# Designing a nanobody against an MmcQ/YjbR family protein

The target is an MmcQ/YjbR family DNA-binding protein from Porphyromonadaceae.

Target sequence: MDLETLRSYSLSLPHATEEMPFGEDILVCKVAGKIFIVIWLGEGEPSISLKCDPDYAEELRDRYEGIQPGYHLNKRHWNSVYVDQLPDPLVTKLIRHSWNRVIAGLSRRRRMELQLEPLPE

Starting nanobody, numbered sequentially like the target: QVQLQESGGGLVQAGGSLRLSCAASGRTDELGAMGWFRQAPGKEREFVAAIRLSDGSTKYVDSVKGRFTISRDNSKNTVYLEMNSLKPEDTAVYYCGATPFELGPSVSPSFFEYWGQGTQVTVSS

Co-folded model of the target and the binder:
């Protein structure tokens, strides 16, 4: 799954926005001011960072070499995902899971204001 | 959700000292780092100092190195900014911020997800 497809899919999720806080190296997508995907744009193997339920994250890391503890992120709640090592349907499922984890952490008022509902995974 | 509450701001003479505190509450186990930013009138919010919660590593903007110290308590839920040798150019609203990131080569406010309400620091000559 290439960079433009990852970017386009992430931005298709409700209220998703993007930022490039370090110029050309990192693309960050947010919902309600919270990060749900980091896309690493540098040289080397393509990767993204995704928020994940801690127990599910451990299961994924055990099952897939392409899923590792989050690079430069909280290791309990974030994975690094090497997208070329994984089926595209799994990658998009994990993007939706990350978005769902982020909105679950918002206040009830904030979710109602933005009409945010969990996505099917 | 993480809530951040700053305290310790005030008015001080140039050359003086202040200690800022930031208490984090809520789902703090999702955090990788906490830090301090400041915003002077008419300027953008700028990085001051940050601490990685896993190991206590610190980063500072060059203009405060040797004068400011960031630290944390044993719970990792409260961080402090000791500000010494204060100058009039340090006058700003100081914001506590928190992020899932574990401090990279640079620190951007775009990586910070939670912010306190800010505390005013005024340094008079």
């Amino acid at each position: 799954m290439d960079l433009e497809t990852l970017r386009s899919y992430s931005l298709s999720l409700p209220h998703a926005t993007e930022e490039m806080p370090f110029g050309e190296d990192i693309l960050v997508c947010k919902v309600a001011g919270k990060i749900f995907i980091v896309i690493w744009l540098g040289e080397g193997e393509p990767s993204i960072s995704l928020k994940c339920d801690p127990d599910y994250a451990e299961e994924l890391r055990d099952r897939y070499e392409g899923i590792q503890p989050g690079y430069h992120l909280n290791k309990r709640h974030w994975n690094s995902v090497y997208v070329d090592q994984l089926p595209d349907p799994l990658v998009t499922k994990l993007i939706r899971h990350s978005w769902n984890r982020v909105i679950a952490g918002l206040s009830r008022r904030r979710r109602m204001e933005l009409q945010l509902e969990p996505l099917p995974e | 959700q993480v809530q951040l509450q700053e305290s310790g701001g005030g008015l001080v003479q140039a050359g003086g000292s202040l200690r800022l505190s930031c208490a984090a509450s809520g789902r703090t186990d999702e955090l990788g780092a906490m830090g301090w930013f400041r915003q002077a009138p008419g300027k953008e919010r700028e990085f001051v100092a940050a601490i990685r919660l896993s190991d206590g590593s610190t980063k500072y903007v060059d203009s405060v190195k040797g004068r400011f110290t960031i630290s944390r308590d044993n719970s990792k839920n409260t961080v402090y900014l000791e500000m010494n040798s204060l100058k009039p150019e340090d006058t700003a609203v100081y914001y506590c911020g928190a992020t899932p990131f574990e401090l990279g080569p640079s620190v951007s406010p775009s990586f910070f997800e939670y912010w306190g309400q800010g505390t005013q620091v005024t340094v008079s000559s």

All structures and binding outcomes here are computed predictions, not laboratory measurements.

## Round 1

Q: Does changing the binder's aspartate 29 to histidine and serine 110 to asparagine make predicted binding better or worse?

A: Far worse, so the starting design remains the current lead. In the binder's CDR1 loop, His29 loses the salt bridge to target Arg76 and the hydrogen bond to His77. In CDR3, Asn110 still rests on target Pro21 but no longer bonds to Glu19 or Lys30. Either replacement could be responsible.

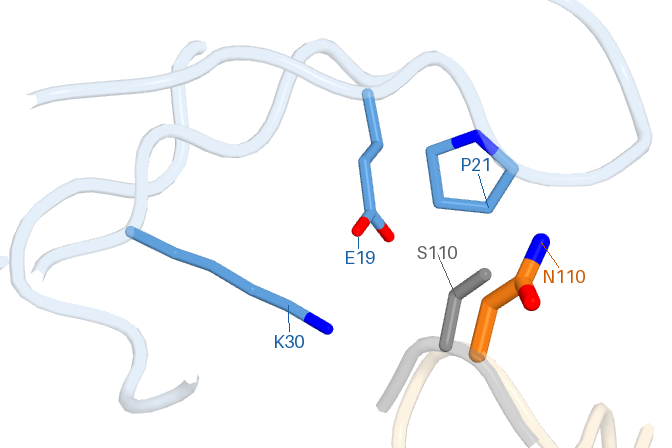
Serine 110 to asparagine near target Glu19, Pro21 and Lys30, with the old side chain gray, the new one orange and target residues blue. Each close-up shows one of several predicted models, with close polar atoms joined by dashes; some don't hold up in repeat predictions, and the text doesn't count them.

## Round 2

Q: What is the predicted net effect of changing serine 106 to arginine?

A: A gain, and this becomes the current lead. The CDR3 residue keeps its contact with target Phe22, and its long, positive side chain now reaches Asp25. That salt bridge plausibly outweighs the contact lost between binder Phe111 and target Ile26.

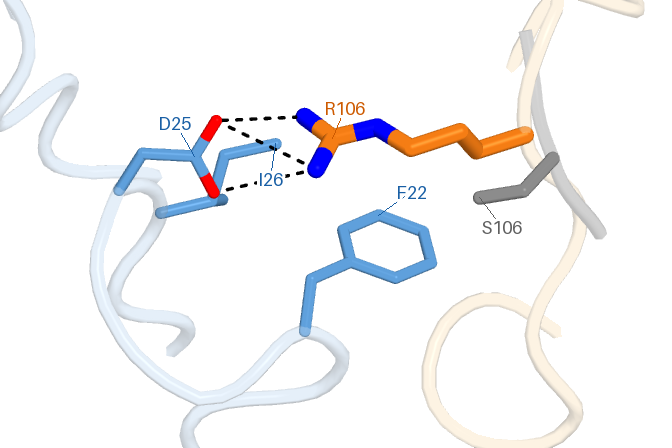
Serine 106 to arginine, with target Phe22, Asp25 and Ile26.

## Round 3

Q: Is a variant with leucine 31 to phenylalanine and glycine 104 to leucine predicted to be the better binder?

A: Yes, and both replacements are carried forward. Phe31 keeps the backbone hydrogen bond to target Asn74, while Leu104 leans on target His72, where glycine made no lasting contact. Binder Phe101 also reaches target Trp40, and binder Arg27 engages target Gly105. Added packing may explain the gain, though neither replacement can be credited alone.

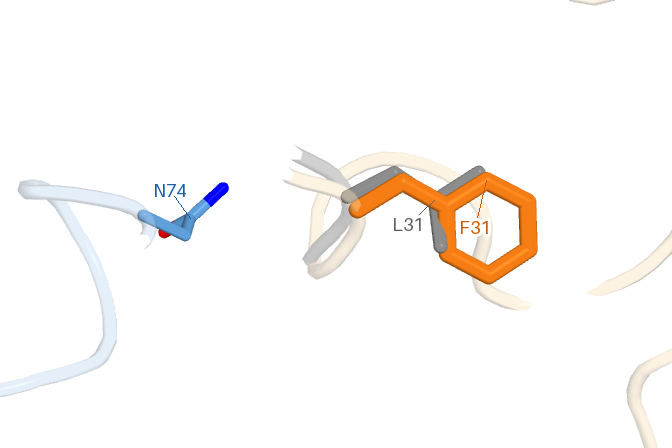
Leucine 31 to phenylalanine, with target Asn74.

## Round 4

Q: Does phenylalanine 101 to leucine leave predicted binding better or worse than the current lead's?

A: Worse. The CDR3 ring spans a hydrophobic patch formed by target Ile35, Val38, Trp40 and Leu73, whereas leucine touches only Leu73. Leucine is also nonpolar, but it seems too small to cover this surface.

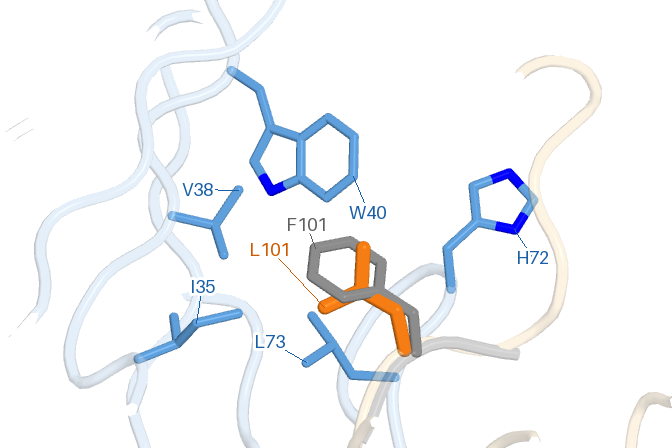
Phenylalanine 101 to leucine, with target Ile35, Val38, Trp40 and Leu73.

## Round 5

Q: What net effect is expected from glycine 32 to valine together with glutamate 102 to tyrosine?

A: A loss. Tyr102 keeps the contacts with target His72 and Leu73 but cannot form glutamate's salt bridge to Lys75. Val32 presses against target Asn74, which glycine only grazed, and neighboring binder Phe31 loses its backbone bond to that residue. This round cannot separate the two effects.

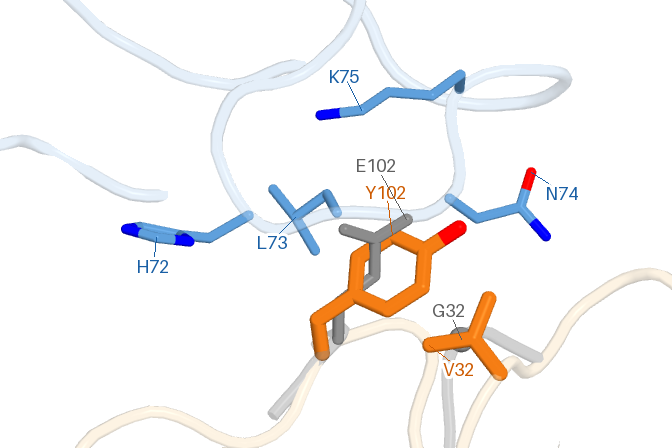
Glycine 32 to valine and glutamate 102 to tyrosine, with target His72, Leu73, Asn74 and Lys75.

## Round 6

Q: Is the serine 110 to alanine variant predicted to bind better?

A: No, comparably, so the current lead stays. Alanine lacks the hydroxyl that bonds to target Glu19, but keeps the Pro21 contact and the backbone bond to Lys30. The Glu19 bond therefore looks dispensable, and is unlikely to explain round 1 by itself.

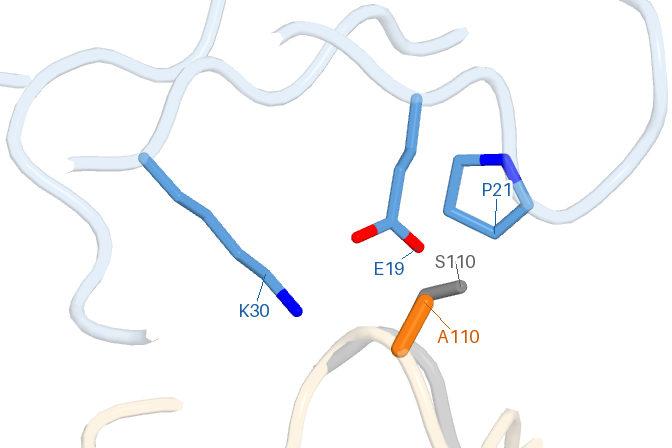
Serine 110 to alanine, with target Glu19, Pro21 and Lys30.

## Round 7

Q: Does glutamate 30 to asparagine make modelled binding better or worse?

A: Neither; it looks about equal. This CDR1 residue stays against target His77 and trades a salt bridge with Lys51 for a hydrogen bond to Trp78. Either the new contacts compensate or the charge contributes little.

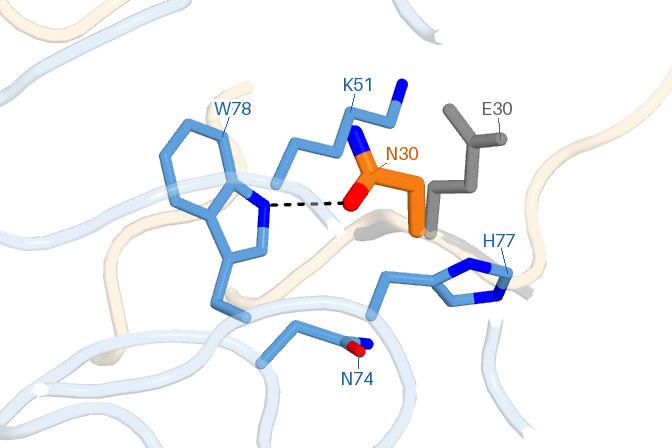
Glutamate 30 to asparagine, with target Lys51, His77 and Trp78.

## Round 8

Q: What is the predicted net effect of proline 100 to valine with phenylalanine 101 to isoleucine?

A: A loss. Val100 still touches target Leu73 and Trp78 but lacks proline's backbone bond to Asn74. Ile101 no longer reaches target Val38 or Trp40, and binder Asp29 loses its salt bridge to target Arg76. Poorer coverage of the hydrophobic patch echoes round 4, though removing the rigid proline may also matter.

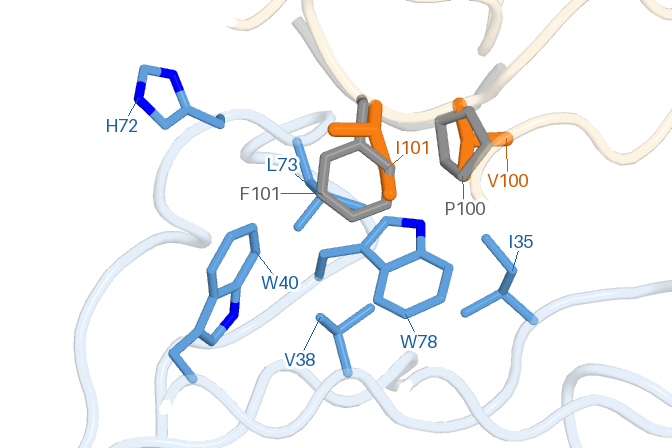
Proline 100 to valine and phenylalanine 101 to isoleucine, with target Ile35, Val38, Trp40, Leu73 and Trp78.

## Round 9

Q: Is the glutamate 30 to serine variant expected to be the better binder?

A: No, it is comparable. Serine keeps the contact with target His77 but bonds to neither Lys51 nor Trp78. Together with round 7, this suggests that the Lys51 salt bridge is optional.

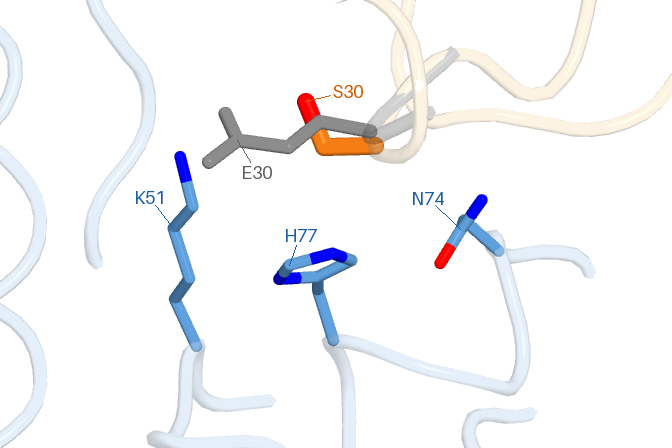
Glutamate 30 to serine, with target Lys51 and His77.

## Round 10

Q: Does glutamate 102 to tyrosine, on its own, leave predicted binding better or worse?

A: Neither. The salt bridge to target Lys75 goes again, while the backbone bond to His72 and the packing against His72 and Leu73 survive. The loss in round 5 thus probably comes from Val32, alone or in combination, perhaps by crowding target Asn74.

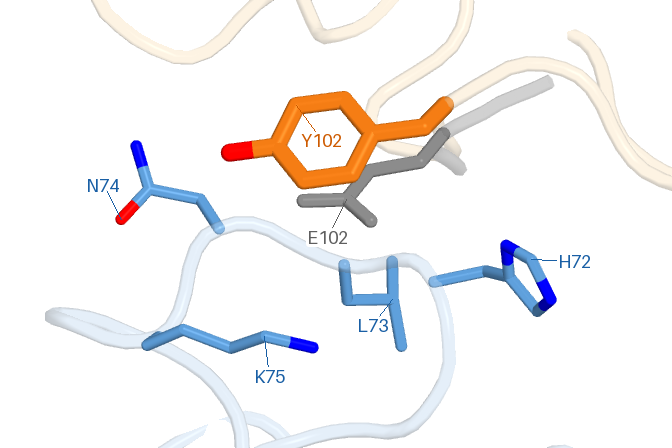
Glutamate 102 to tyrosine, with target His72, Leu73 and Lys75.

## Round 11

Q: What does leucine 104 to phenylalanine do to computed binding overall?

A: It has no clear net effect. The larger ring keeps the contact with target His72 and extends to Phe22, Ile26 and Trp40. The contacts do not explain why this extra packing brings no benefit.

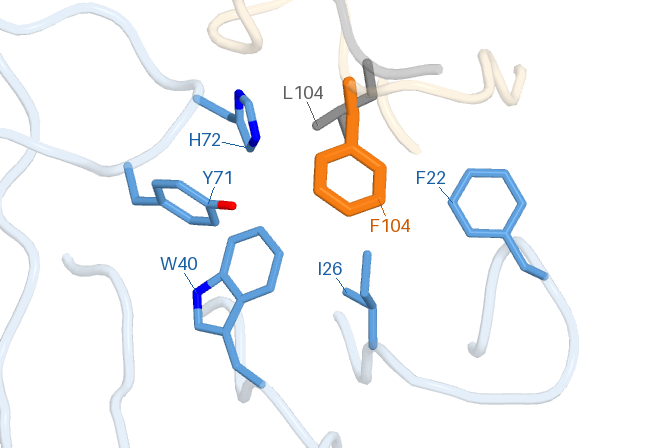
Leucine 104 to phenylalanine, with target Phe22, Ile26, Trp40 and His72.

## Round 12

Q: Is the leucine 104 to methionine variant predicted to bind better?

A: No, about the same. Flexible methionine lies against target His72 as leucine does, so this position appears to accept several nonpolar shapes. Binder Arg27 lets go of target Gly105 without evident cost.

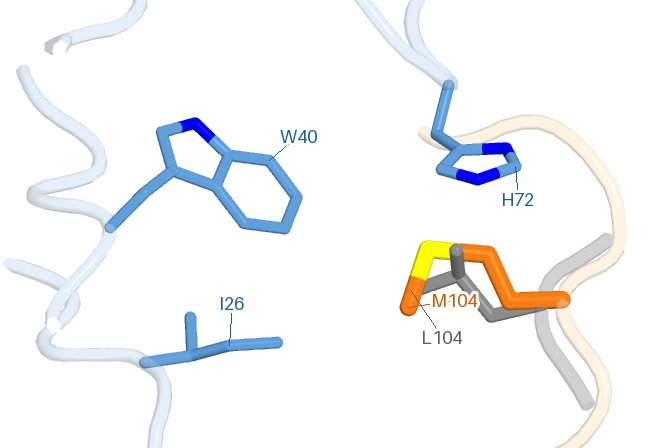
Leucine 104 to methionine, with target Ile26, Trp40 and His72.

## Round 13

Q: Does glutamate 113 to tryptophan make predicted binding better or worse?

A: Far worse. This CDR3 residue gains contacts with target Trp78 and Val102 and a backbone bond to Lys34, but loses its hydrogen bond to the backbone of Ile35. Binder Phe101 also separates from target Trp40, and binder Ser110 from target Pro21. The bulky ring probably unsettles the loop while removing a useful hydrogen bond acceptor.

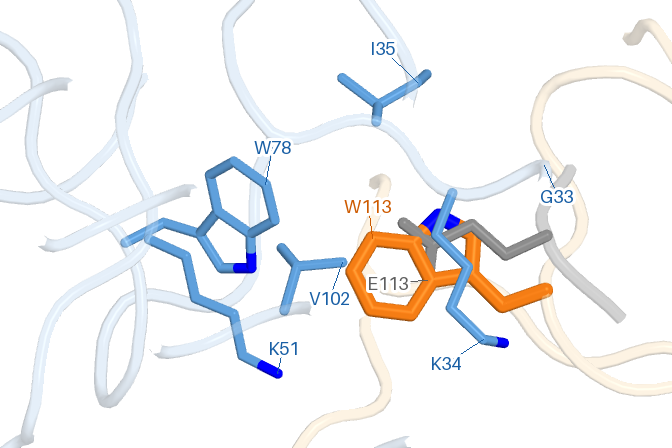
Glutamate 113 to tryptophan, with target Lys34, Ile35, Trp78 and Val102.

## Round 14

Q: What net effect is predicted for proline 100 to valine with phenylalanine 101 to asparagine?

A: A large loss. Val100 now only brushes target Asn74. Asn101 touches target Leu73 and bonds to Trp78 but leaves Ile35, Val38 and Trp40, and binder Asp29 loses its bonds to target Asn74 and Arg76. Round 8 has the same valine and a smaller loss, suggesting that a polar side chain suits this patch even less than isoleucine.

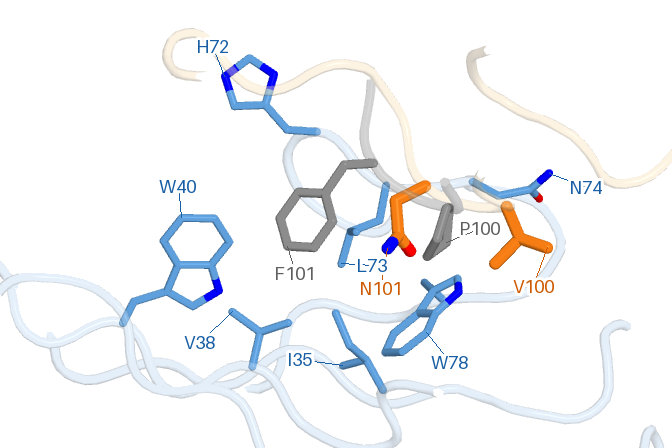
Proline 100 to valine and phenylalanine 101 to asparagine, with target Ile35, Val38, Trp40, Leu73, Asn74 and Trp78.

## Round 15

Q: Is a variant with serine 108 to asparagine and tyrosine 114 to lysine expected to bind better?

A: No, worse. Asn108 shifts from target Phe22 to Pro21, and binder Phe111 loses touch with target Val28. Tyr114 lies against target Lys34, whereas Lys114 makes no stable contact, possibly because like charges repel. Either replacement may contribute.

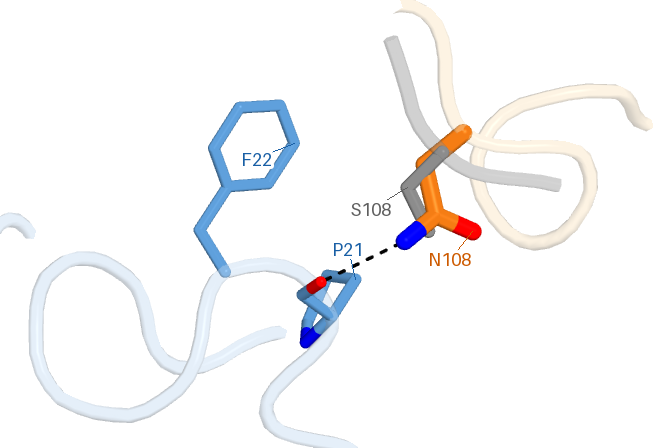
Serine 108 to asparagine, with target Pro21 and Phe22.

## Round 16

Q: Do serine 110 to alanine and glutamate 113 to aspartate leave predicted binding better or worse?

A: Better, and both enter the current lead. Ala110 behaves as in round 6. The shorter Asp113 gives up packing against target Ile35 but keeps the bond to its backbone, and adds a backbone bond to Lys34. Since alanine alone changes little, aspartate probably supplies the gain by fitting this strand more closely, although it is never tested alone.

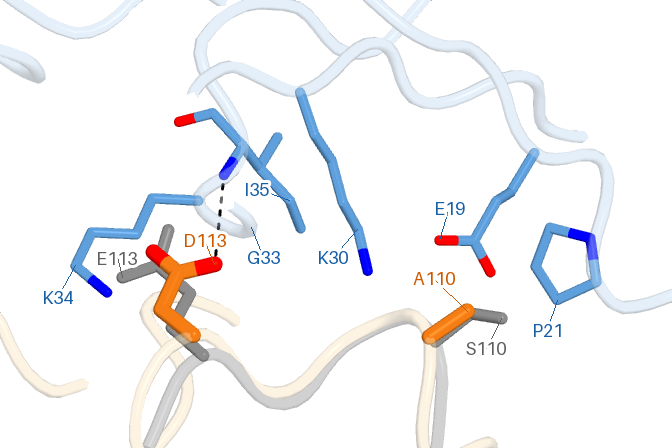
Serine 110 to alanine and glutamate 113 to aspartate, with target Glu19, Pro21, Lys30, Lys34 and Ile35.

## The final design

The best design is the one from round 16, predicted to bind far better than the start and with a confidently modelled interface. It carries Phe31, Leu104, Arg106, Ala110 and Asp113.

Final sequence: QVQLQESGGGLVQAGGSLRLSCAASGRTDEFGAMGWFRQAPGKEREFVAAIRLSDGSTKYVDSVKGRFTISRDNSKNTVYLEMNSLKPEDTAVYYCGATPFELLPRVSPAFFDYWGQGTQVTVSS

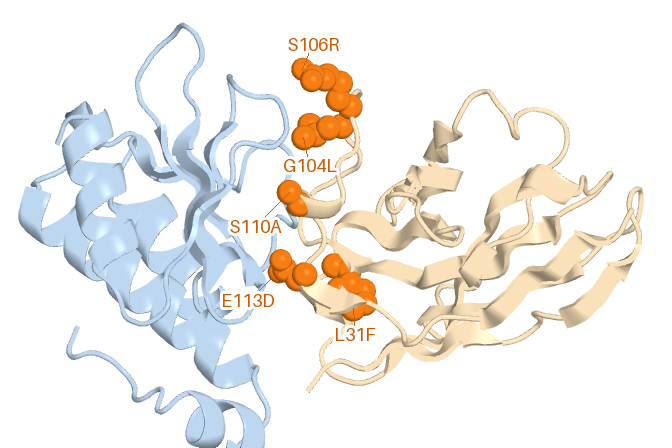
The whole final complex, with the target pale blue, the binder pale orange and side chains that differ from the start as orange spheres.

## What this target wants

The predictions favor a CDR3 that combines hydrophobic packing with backbone hydrogen bonds. Binder Phe101 covers target Ile35, Val38, Trp40 and Leu73, and every variant with a smaller residue there fares worse. Binder Pro100 and Glu102 bond to the backbone of target Asn74 and His72, while binder Phe111 covers target Pro21, Phe22, Ile26 and Val28.

At binder position 113, the predictions favor a short acidic side chain beside target Lys34 and Ile35. They also support keeping Asp29 facing target Arg76 and His77, and Tyr114 against target Lys34, though these are only changed in pairs. Arginine is favored over serine at 106, but its salt bridge to target Asp25 is absent from the final model, so the reason is uncertain.

Binder positions 30 and 102 tolerate losing their charge, 104 accepts several nonpolar side chains, and 110 accepts serine or alanine. The predictions argue against small or polar residues at 101, tryptophan at 113 and, more tentatively, added bulk at 32. Extra contacts alone do not ensure better predicted binding.